Scientist: This site mixes greasy patches, charged side chains and the exposed backbone of a chain end. How does an antibody satisfy them all at once? The target is a putative pterin-4-alpha-carbinolamine dehydratase from Phycisphaerae: MANKLSSDEINTKMSRIPHWSRSGDLIERTFVFPDFIASMRFVNQISIEAERTQHHPDILVKYNKVTLGYSTHDAGGLTFKDFDGAIAADAACGI

The starting antibody Fv, numbered sequentially along each chain, is: VH: EVQLVESGGGLVQPGGSLRLSCAASGFTVSNYLIHWVRQAPGKGLEWVAAIVAYADRTYYADSVKGRFTISADTSKNTAYLQMNSLRAEDTAVYYCSRYAIRTMEIVWGQGTLVTVSS VL: DIQMTQSPSSLSASVGDRVTITCRASQDIFDFLAWYQQKPGKAPKLLIYSADTLESGVPSRFSGSRSGTDFTLTISSLQPEDFATYYCQQYIVTRQTFGQGTKVEIK

In silico complex, binder last:
Amino acid sequence: MANKLSSDEINTKMSRIPHWSRSGDLIERTFVFPDFIASMRFVNQISIEAERTQHHPDILVKYNKVTLGYSTHDAGGLTFKDFDGAIAADAACGI
Amino acid sequence: EVQLVESGGGLVQPGGSLRLSCAASGFTVSNYLIHWVRQAPGKGLEWVAAIVAYADRTYYADSVKGRFTISADTSKNTAYLQMNSLRAEDTAVYYCSRYAIRTMEIVWGQGTLVTVSS
Amino acid sequence: DIQMTQSPSSLSASVGDRVTITCRASQDIFDFLAWYQQKPGKAPKLLIYSADTLESGVPSRFSGSRSGTDFTLTISSLQPEDFATYYCQQYIVTRQTFGQGTKVEIK
């Protein structure tokens, strides 16, 4: 089980993922794509990574926009898994 | 124009070290996933390593893990592959590549030859 | 790792032949499959991405298809410039993997 990160640890990790925002125990990013098919292809990529790590984001698709939200409910706050997920999503998107 | 230029290849003895450079122009290296891919003479393509520079997150093939280190220097817009404990089977042309999955833009350098031989 | 099993390893063909190369993924990769052409001394050239989408400037005689985890590259009428080695590549995860390659030789 991953340990809950302190506020200082979270601030440091947030500086490494500048395109993500934090709202309490949730980190989020909205990715924008050319069309709906491209959005769904991105969701498929995320599904593979989520199954590999057994750490699944909230996924919201609104046509050409995909919002990913990472949190760790079992830890009662953000963990390293949330930040690893965010970095993996950024790598999949390549921006 | 988007370009990647590899350098630093050469002849090295087994057990030796080399540092390869991948100089980028036309884009900012920290905004992309940068890969190293190698091809031994007469053989196929083998993925080696990747970096997400702005997050300092690295990935390695099992065949090189513990011996190779990928890094980036954003001030020089350059990615590096530090190769230690080189073996004969590391002899290959080493390519760096960038691709943006969102746009499916793939750019390859022209490669740099590393020969590991006594 | 996701393994890409490519076949055949080589084939001989004549100008005008229909050529088919196959690639199987060890797990579902959806359509995250690319095909490359490589000529001696050159970097790989992207032909097809997303399993069936032609890269800009690639002749329409090249096509790709997918059935589950089985992927096919087809050259409908082989031309002299098509004698090369072809590779498939999965890119669904950062740890990319390539098929072993298929060398297409003149008969």
């Amino acid at each position: 089980m991953a340990n809950k990160l302190s506020s200082d640890e979270i601030n440091t990790k947030m500086s490494r993922i500048p395109h993500w925002s934090r709202s309490g125990d949730l980190i989020e990013r909205t990715f924008v794509f050319p069309d709906f098919i491209a959005s769904m292809r991105f969701v498929n990529q995320i599904s593979i990574e989520a199954e590999r790590t057994q750490h699944h984001p909230d996924i919201l698709v609104k046509y050409n926009k995909v919002t990913l939200g990472y949190s760790t409910h079992d830890a009662g706050g953000l963990t390293f898994k949330d930040f690893d997920g965010a970095i993996a999503a950024d790598a999949a998107c390549g921006i | 124009e988007v370009q990647l230029v590899e350098s630093g290849g050469g002849l090295v003895q087994p057990g030796g070290s080399l540092r390869l450079s991948c100089a980028a122009s036309g884009f900012t290296v920290s905004n992309y996933l940068i890969h190293w891919v190698r091809q031994a003479p007469g053989k196929g393509l083998e993925w080696v390593a990747a970096i997400v520079a702005y997050a300092d997150r690295t990935y390695y093939a099992d065949s090189v893990k513990g011996r190779f280190t990928i890094s980036a220097d954003t001030s020089k817009n350059t990615a590096y592959l530090q190769m230690n404990s080189l073996r004969a089977e590391d002899t290959a042309v080493y390519y760096c590549s960038r691709y943006a999955i969102r746009t499916m833009e793939i750019v390859w350098g022209q490669g740099t030859l590393v020969t590991v031989s006594s | 790792d996701i393994q890409m099993t490519q076949s055949p390893s080589s084939l001989s063909a004549s100008v005008g032949d229909r050529v088919t190369i196959t690639c199987r993924a060890s797990q579902d990769i959806f359509d995250f499959l690319a095909w490359y052409q490589q000529k001696p001394g050159k970097a790989p050239k992207l032909l097809i991405y997303s399993a069936d989408t032609l890269e800009s400037g690639v002749p329409s005689r090249f096509s790709g298809s997918r059935s589950g985890t089985d992927f096919t590259l087809t050259i409908s009428s082989l031309q002299p410039e098509d004698f090369a080695t072809y590779y498939c590549q999965q890119y669904i995860v950062t740890r990319q993997t390539f098929g072993q390659g298929t060398k297409v030789e003149i008969k």

Colleague: It has to bury the greasy parts without stranding polar groups. All the structures and binding outcomes here are computed, and none is measured.

Scientist: Heavy-chain R57, in CDR-H2, forms a salt bridge with target D84 and lies against I87. Will R57->L let the binder engage more strongly?

Colleague: No, less strongly, by prediction, so the start remains the working design. No reliable pose emerges. Leucine cannot keep the salt bridge, which may matter in this setting.

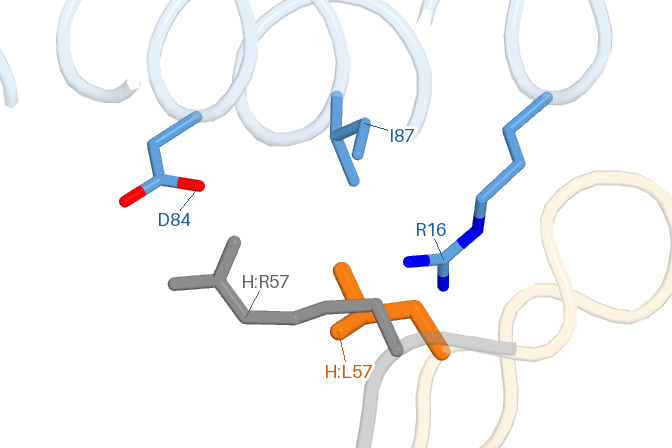
Heavy-chain R57->L near target R16, D84 and I87, with the old side chain gray, the new one orange and target residues blue. Each close-up shows one of several predicted models, with close polar atoms joined by dashes; some don't hold up in repeat predictions, and the text doesn't count them.

Scientist: Heavy-chain V52, in the same loop, touches target A91. What is the impact of V52->M?

Colleague: Predicted binding strength increases, and this mutant becomes the working design. Methionine keeps A91 and reaches target I87 and D90, so its longer, flexible side chain probably covers more of the helix.

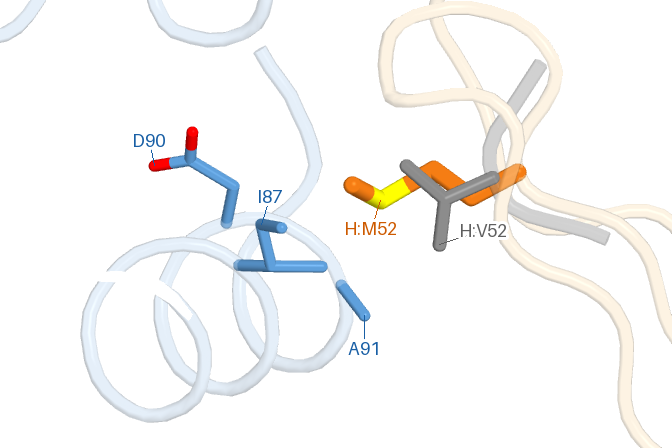
Heavy-chain V52->M beside target I87, D90 and A91.

Scientist: Heavy-chain R57 still meets target D84 and I87. Does R57->Y favour or disfavour binding?

Colleague: Neither, in the predictions, so we keep arginine. Tyrosine holds on to I87 without the salt bridge, suggesting that the charge is dispensable here.

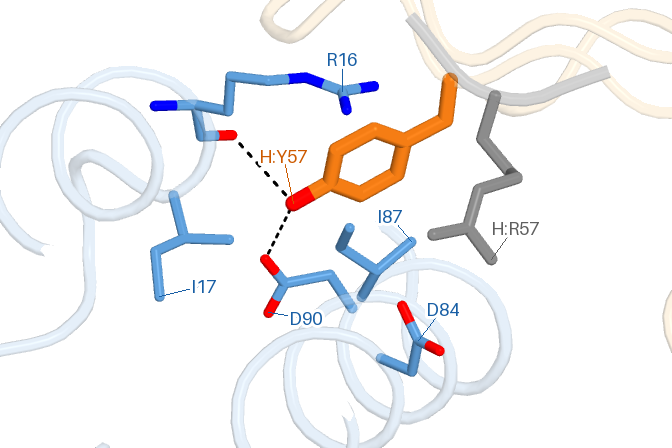
Heavy-chain R57->Y near target D84 and I87.

Scientist: Heavy-chain R102, in CDR-H3, hydrogen-bonds to the backbone of target V32, G94 and I95 and touches C93, close to the like-charged R29. Will R102->I strengthen engagement?

Colleague: No, predicted binding is far weaker, with no dependable pose, and the swap is dropped. Isoleucine's side chain cannot donate hydrogen bonds, which probably outweighs any relief from repulsion.

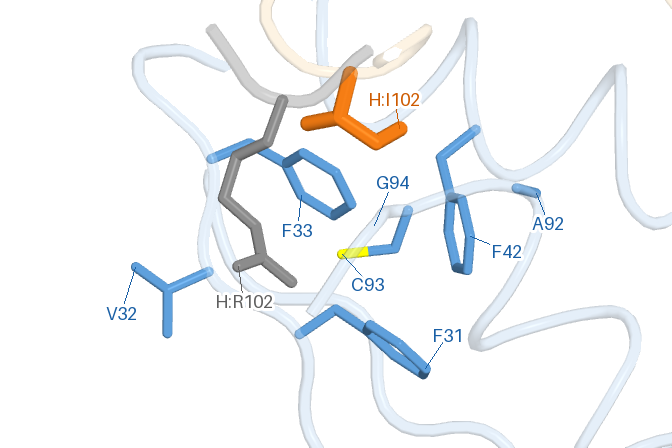
Heavy-chain R102->I near target V32, C93 and G94.

Scientist: Heavy-chain N31, in CDR-H1, rests on target I95, and their backbones share a hydrogen bond. What does N31->Y do?

Colleague: Computed binding strength is essentially unaffected, so asparagine stays. Tyrosine keeps both interactions, as one might expect when the hydrogen bond needs no particular side chain.

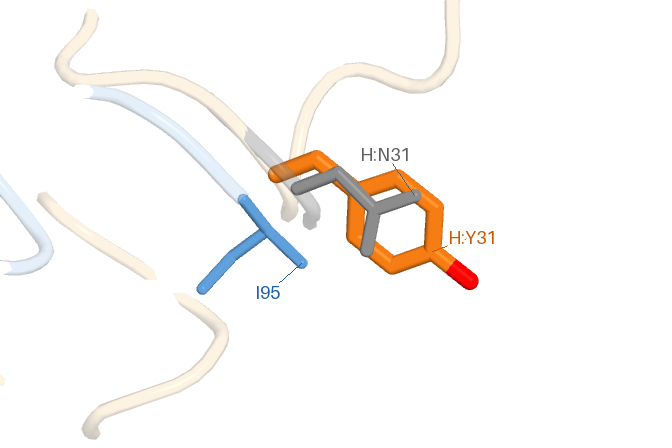
Heavy-chain N31->Y beside target I95.

Scientist: With M52 in place, does heavy-chain R57->L, at the contact with target D84 and I87, favour binding?

Colleague: It greatly favours predicted binding, giving a new working design. Leucine sits on I87, while heavy-chain M52 shifts from I87 to target I95, and heavy-chain Y32 and R102 gain target G94 and F33, respectively. The same swap hurt alongside V52, so methionine apparently allows a fit that suits leucine.

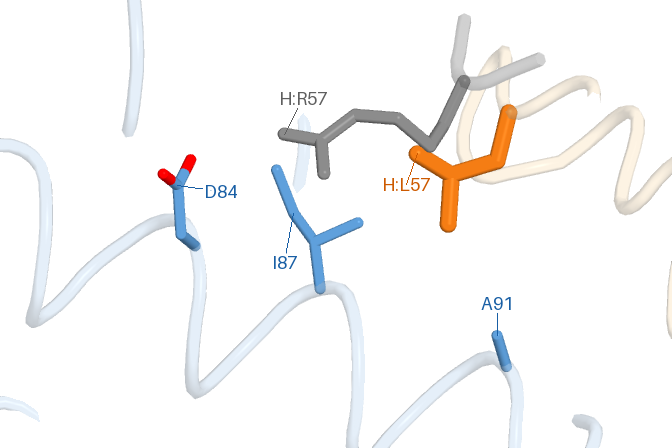
Heavy-chain R57->L near target D84, I87 and A91.

Scientist: Heavy-chain Y32 lies against target G94, and light-chain D28 grazes target I48. Will heavy-chain Y32->I / light-chain D28->A tighten binding?

Colleague: No, the mutant is predicted to bind about as strongly, and neither swap is kept. Isoleucine only brushes G94 and alanine remains marginal at I48, so both positions may be peripheral.

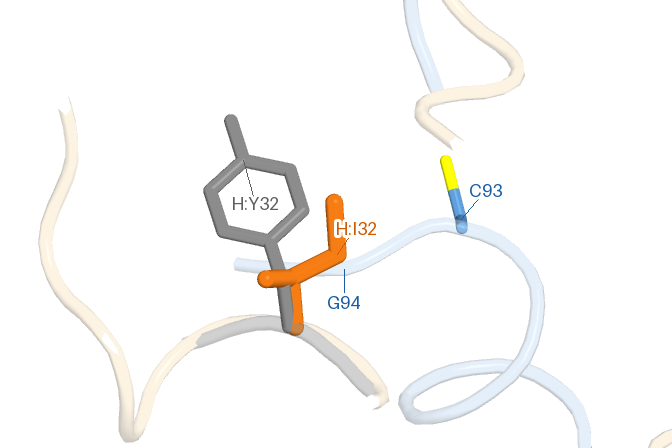
Heavy-chain Y32->I near target C93 and G94.

Scientist: Heavy-chain R102 now bonds to the backbone of target V32, C93 and G94 and leans on F33 and C93. What is the impact of R102->P?

Colleague: Predicted strength falls sharply, so arginine stays. Proline touches target F33, F42 and C93 but makes none of those bonds, and neighbouring heavy-chain I101 loses target R41, F42 and C93. The rigid ring may also distort the loop.

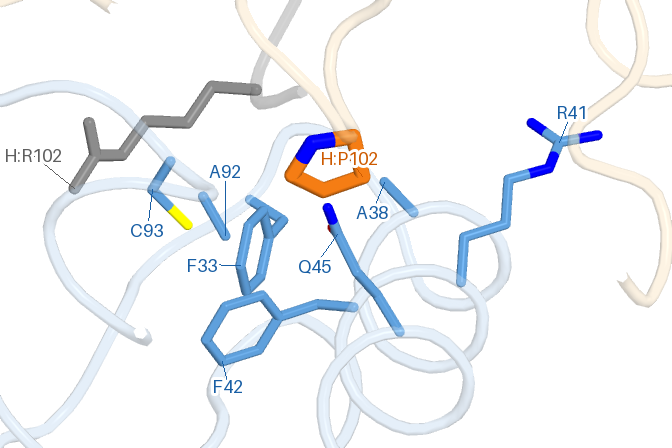
Heavy-chain R102->P near target F33, F42 and C93, with the old binder laid onto the new pose.

Scientist: Heavy-chain M104, also in CDR-H3, rests against target R41. Does M104->K help or hinder?

Colleague: It strongly disfavours predicted binding and is discarded. The pose is too uncertain to read, but a positive charge beside R41 is a plausible cause.

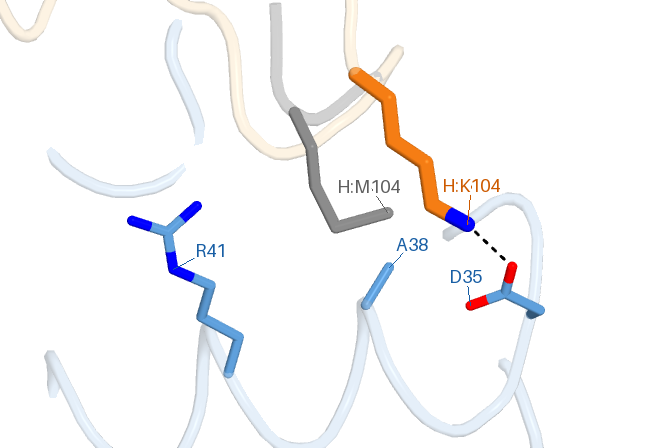
Heavy-chain M104->K near target D35, A38 and R41.

Scientist: Besides that M104 contact with target R41, light-chain V93 in CDR-L3 skims target I48. Will heavy-chain M104->A / light-chain V93->T strengthen engagement?

Colleague: Yes, the prediction is stronger, and both swaps enter the working design. Alanine hardly reaches R41, threonine still skims I48, and heavy-chain I101 gains target Q45. Less bulk might let CDR-H3 settle, but neither swap can be credited alone.

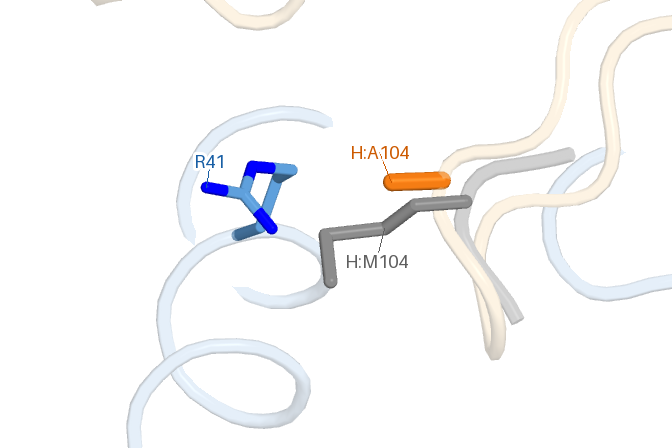
Heavy-chain M104->A beside target R41.

Scientist: What does heavy-chain R102->H do, given arginine's bonds to the backbone of target V32, C93 and G94?

Colleague: Modelled binding strength drops steeply, so it is not adopted. Histidine touches target F33 and C93 but loses those bonds, probably because it is shorter and has fewer donors. Hydrogen bonds from heavy-chain Y54 to target H19 and light-chain I92 to target Q45 also disappear.

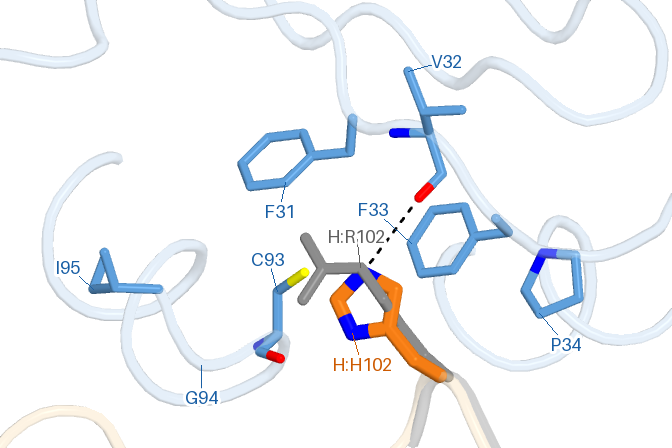
Heavy-chain R102->H near target V32, F33, C93 and G94.

Scientist: Heavy-chain Y99, in CDR-H3, only grazes target R41 and Q45. Does Y99->K favour binding?

Colleague: It heavily disfavours it in the predictions, and tyrosine stays. Lysine finds no lasting target contact, and heavy-chain I101 loses target C93, as does R102's hydrogen bond. The ring may be supporting the loop.

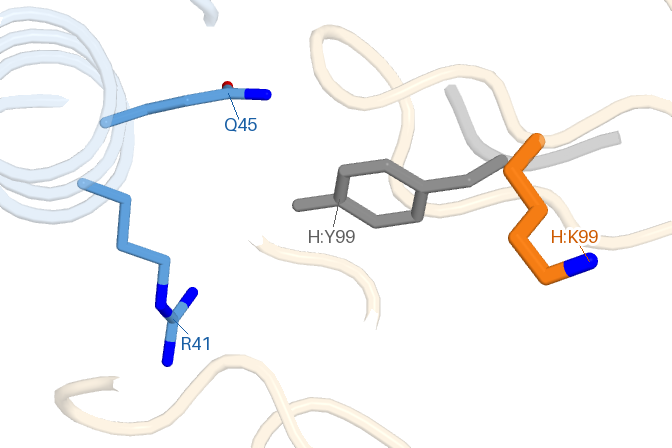
Heavy-chain Y99->K near target R41 and Q45.

Scientist: Will heavy-chain Y99->R, at that same spot by target R41 and Q45, engage more strongly?

Colleague: No, far less strongly by prediction, so it is dropped too. Arginine makes no stable contact, and heavy-chain R102 again loses its bond to target C93. Losing the ring and adding positive charge near R41 could each explain both mutants.

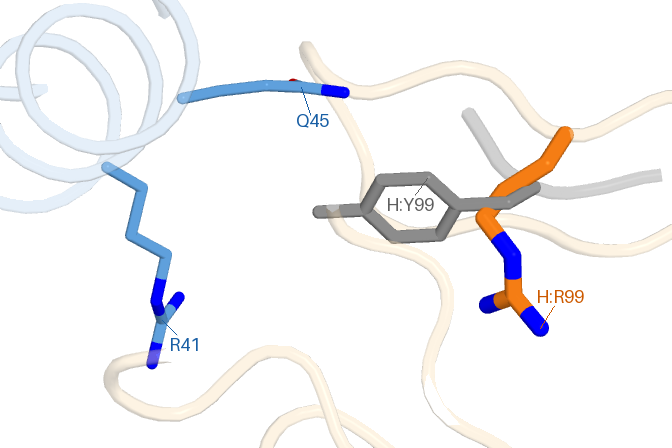
Heavy-chain Y99->R near target R41 and Q45.

Scientist: Heavy-chain Y54 touches target P18 and I95 and hydrogen-bonds to H19, while light-chain F32 covers target R41 and Q45. What is the impact of heavy-chain Y54->R / light-chain F32->I?

Colleague: Predicted strength decreases greatly, and the working design stands. Arginine keeps only I95 and isoleucine scarcely reaches R41, though heavy-chain D56 gains a salt bridge with target R16. Losing either ring's broad surface could be responsible.

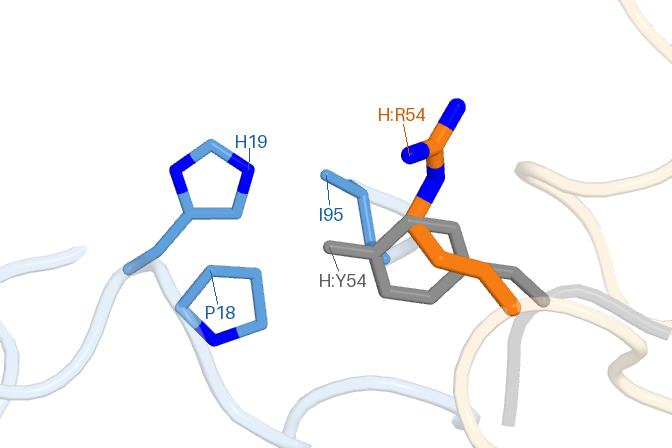
Heavy-chain Y54->R near target P18, H19 and I95.

Scientist: Heavy-chain L57 sits on target I87, and light-chain F30 on target N44 and I48. Is heavy-chain L57->T / light-chain F30->Y favourable?

Colleague: It is predicted to be very unfavourable, so both are left out. Each new residue keeps the same partners, and although heavy-chain I101 loses target Q45, the contacts don't explain so large a fall. Hydroxyls on greasy patches may be costly.

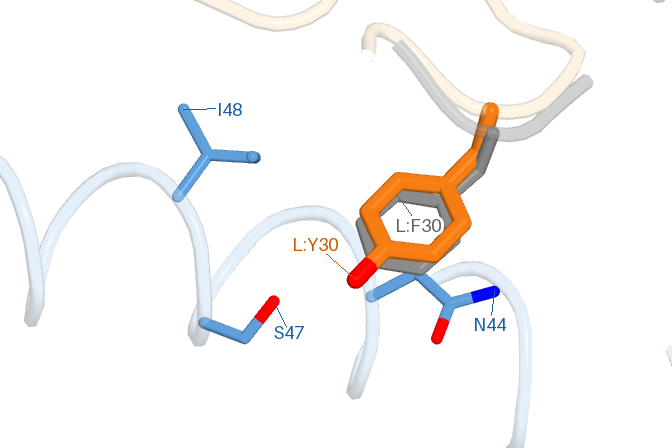
Light-chain F30->Y near target N44, S47 and I48.

Scientist: Heavy-chain I101 nestles among target R41, F42, Q45 and C93. Will I101->V bind more strongly?

Colleague: No, about as strongly in the model, so isoleucine remains. Valine gives up Q45 but keeps the rest, suggesting that a slightly smaller branched hydrophobe suffices.

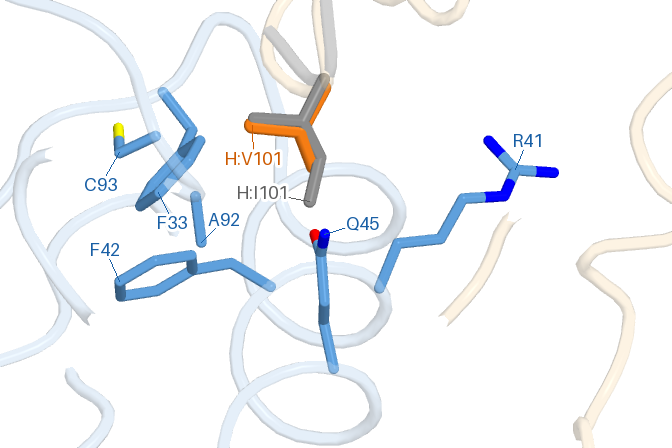
Heavy-chain I101->V among target R41, F42, Q45 and C93.

Scientist: Light-chain F30 touches target N44 and I48. Light-chain I92 touches target Q45 and I48, with a backbone hydrogen bond to Q45. What does F30->N / I92->H do?

Colleague: Computed binding strength decreases drastically, with no trustworthy pose, and the mutant is set aside. Both swaps put polar groups where nonpolar ones covered I48, a likely cost, though their shares are unknown.

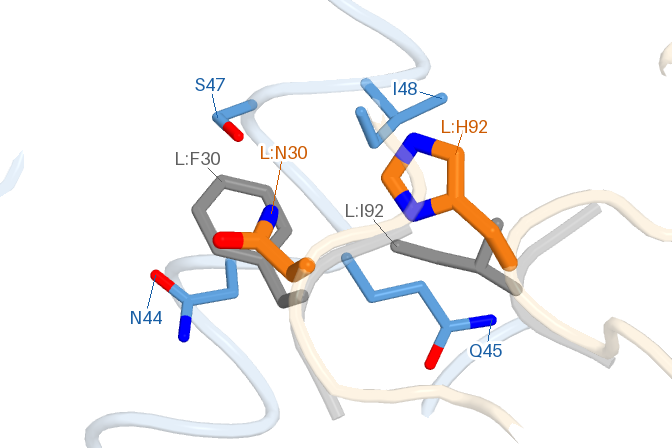
Light-chain F30->N / I92->H near target N44, Q45 and I48, with the mutant laid onto the earlier design's pose.

Scientist: Heavy-chain Y54 meets target P18, H19 and I95, and heavy-chain R102 bonds to the backbone of target V32, C93 and G94. Does Y54->V / R102->H favour binding?

Colleague: It strongly disfavours predicted binding and is not kept. Valine retains only I95, while histidine this time bonds to V32 and C93 but misses G94. R102->H alone is already very costly, so valine's share is unclear.

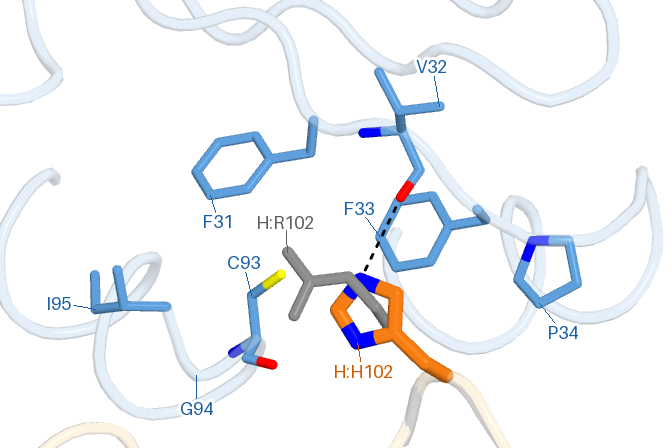
Heavy-chain R102->H near target V32, C93 and G94.

Scientist: Which design comes out best overall?

Colleague: The one with heavy-chain V52->M / R57->L / M104->A and light-chain V93->T. It has a confidently modelled interface and is predicted to bind far better than the start: VH: EVQLVESGGGLVQPGGSLRLSCAASGFTVSNYLIHWVRQAPGKGLEWVAAIMAYADLTYYADSVKGRFTISADTSKNTAYLQMNSLRAEDTAVYYCSRYAIRTAEIVWGQGTLVTVSS VL: DIQMTQSPSSLSASVGDRVTITCRASQDIFDFLAWYQQKPGKAPKLLIYSADTLESGVPSRFSGSRSGTDFTLTISSLQPEDFATYYCQQYITTRQTFGQGTKVEIK

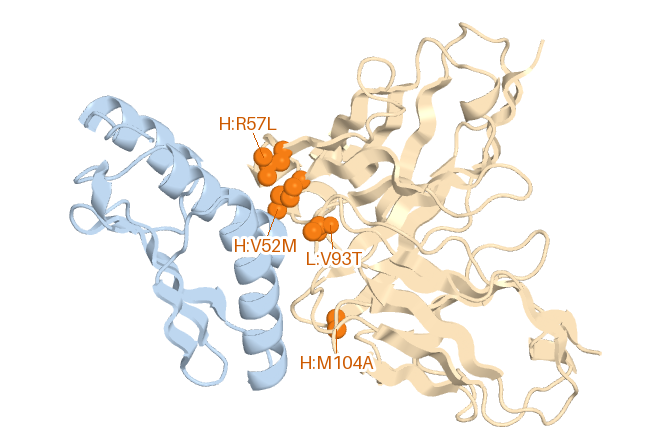
The whole final complex, with the target pale blue, the binder pale orange and side chains that differ from the start as orange spheres.

Scientist: So what does this target want from a binder?

Colleague: The predictions favour arginine at heavy-chain 102, reaching the backbone of target V32, C93 and G94, beside a branched hydrophobe at 101. They favour heavy-chain M52 and L57 together, covering target A91, I95 and I87, with leucine helping only once methionine is present.

They also favour keeping heavy-chain Y54 by target P18 and H19, light-chain F32 over target R41 and Q45, and nonpolar light-chain F30 and I92 over target I48, though that evidence comes from paired swaps. Light-chain D31 keeps its salt bridge to R41 but is untested. Heavy-chain A104 and light-chain T93 are favoured as a pair.

The things to avoid, by these predictions, are replacing heavy-chain R102, putting positive side chains at heavy-chain 99 or 104 near target R41, and making the greasy contacts more polar.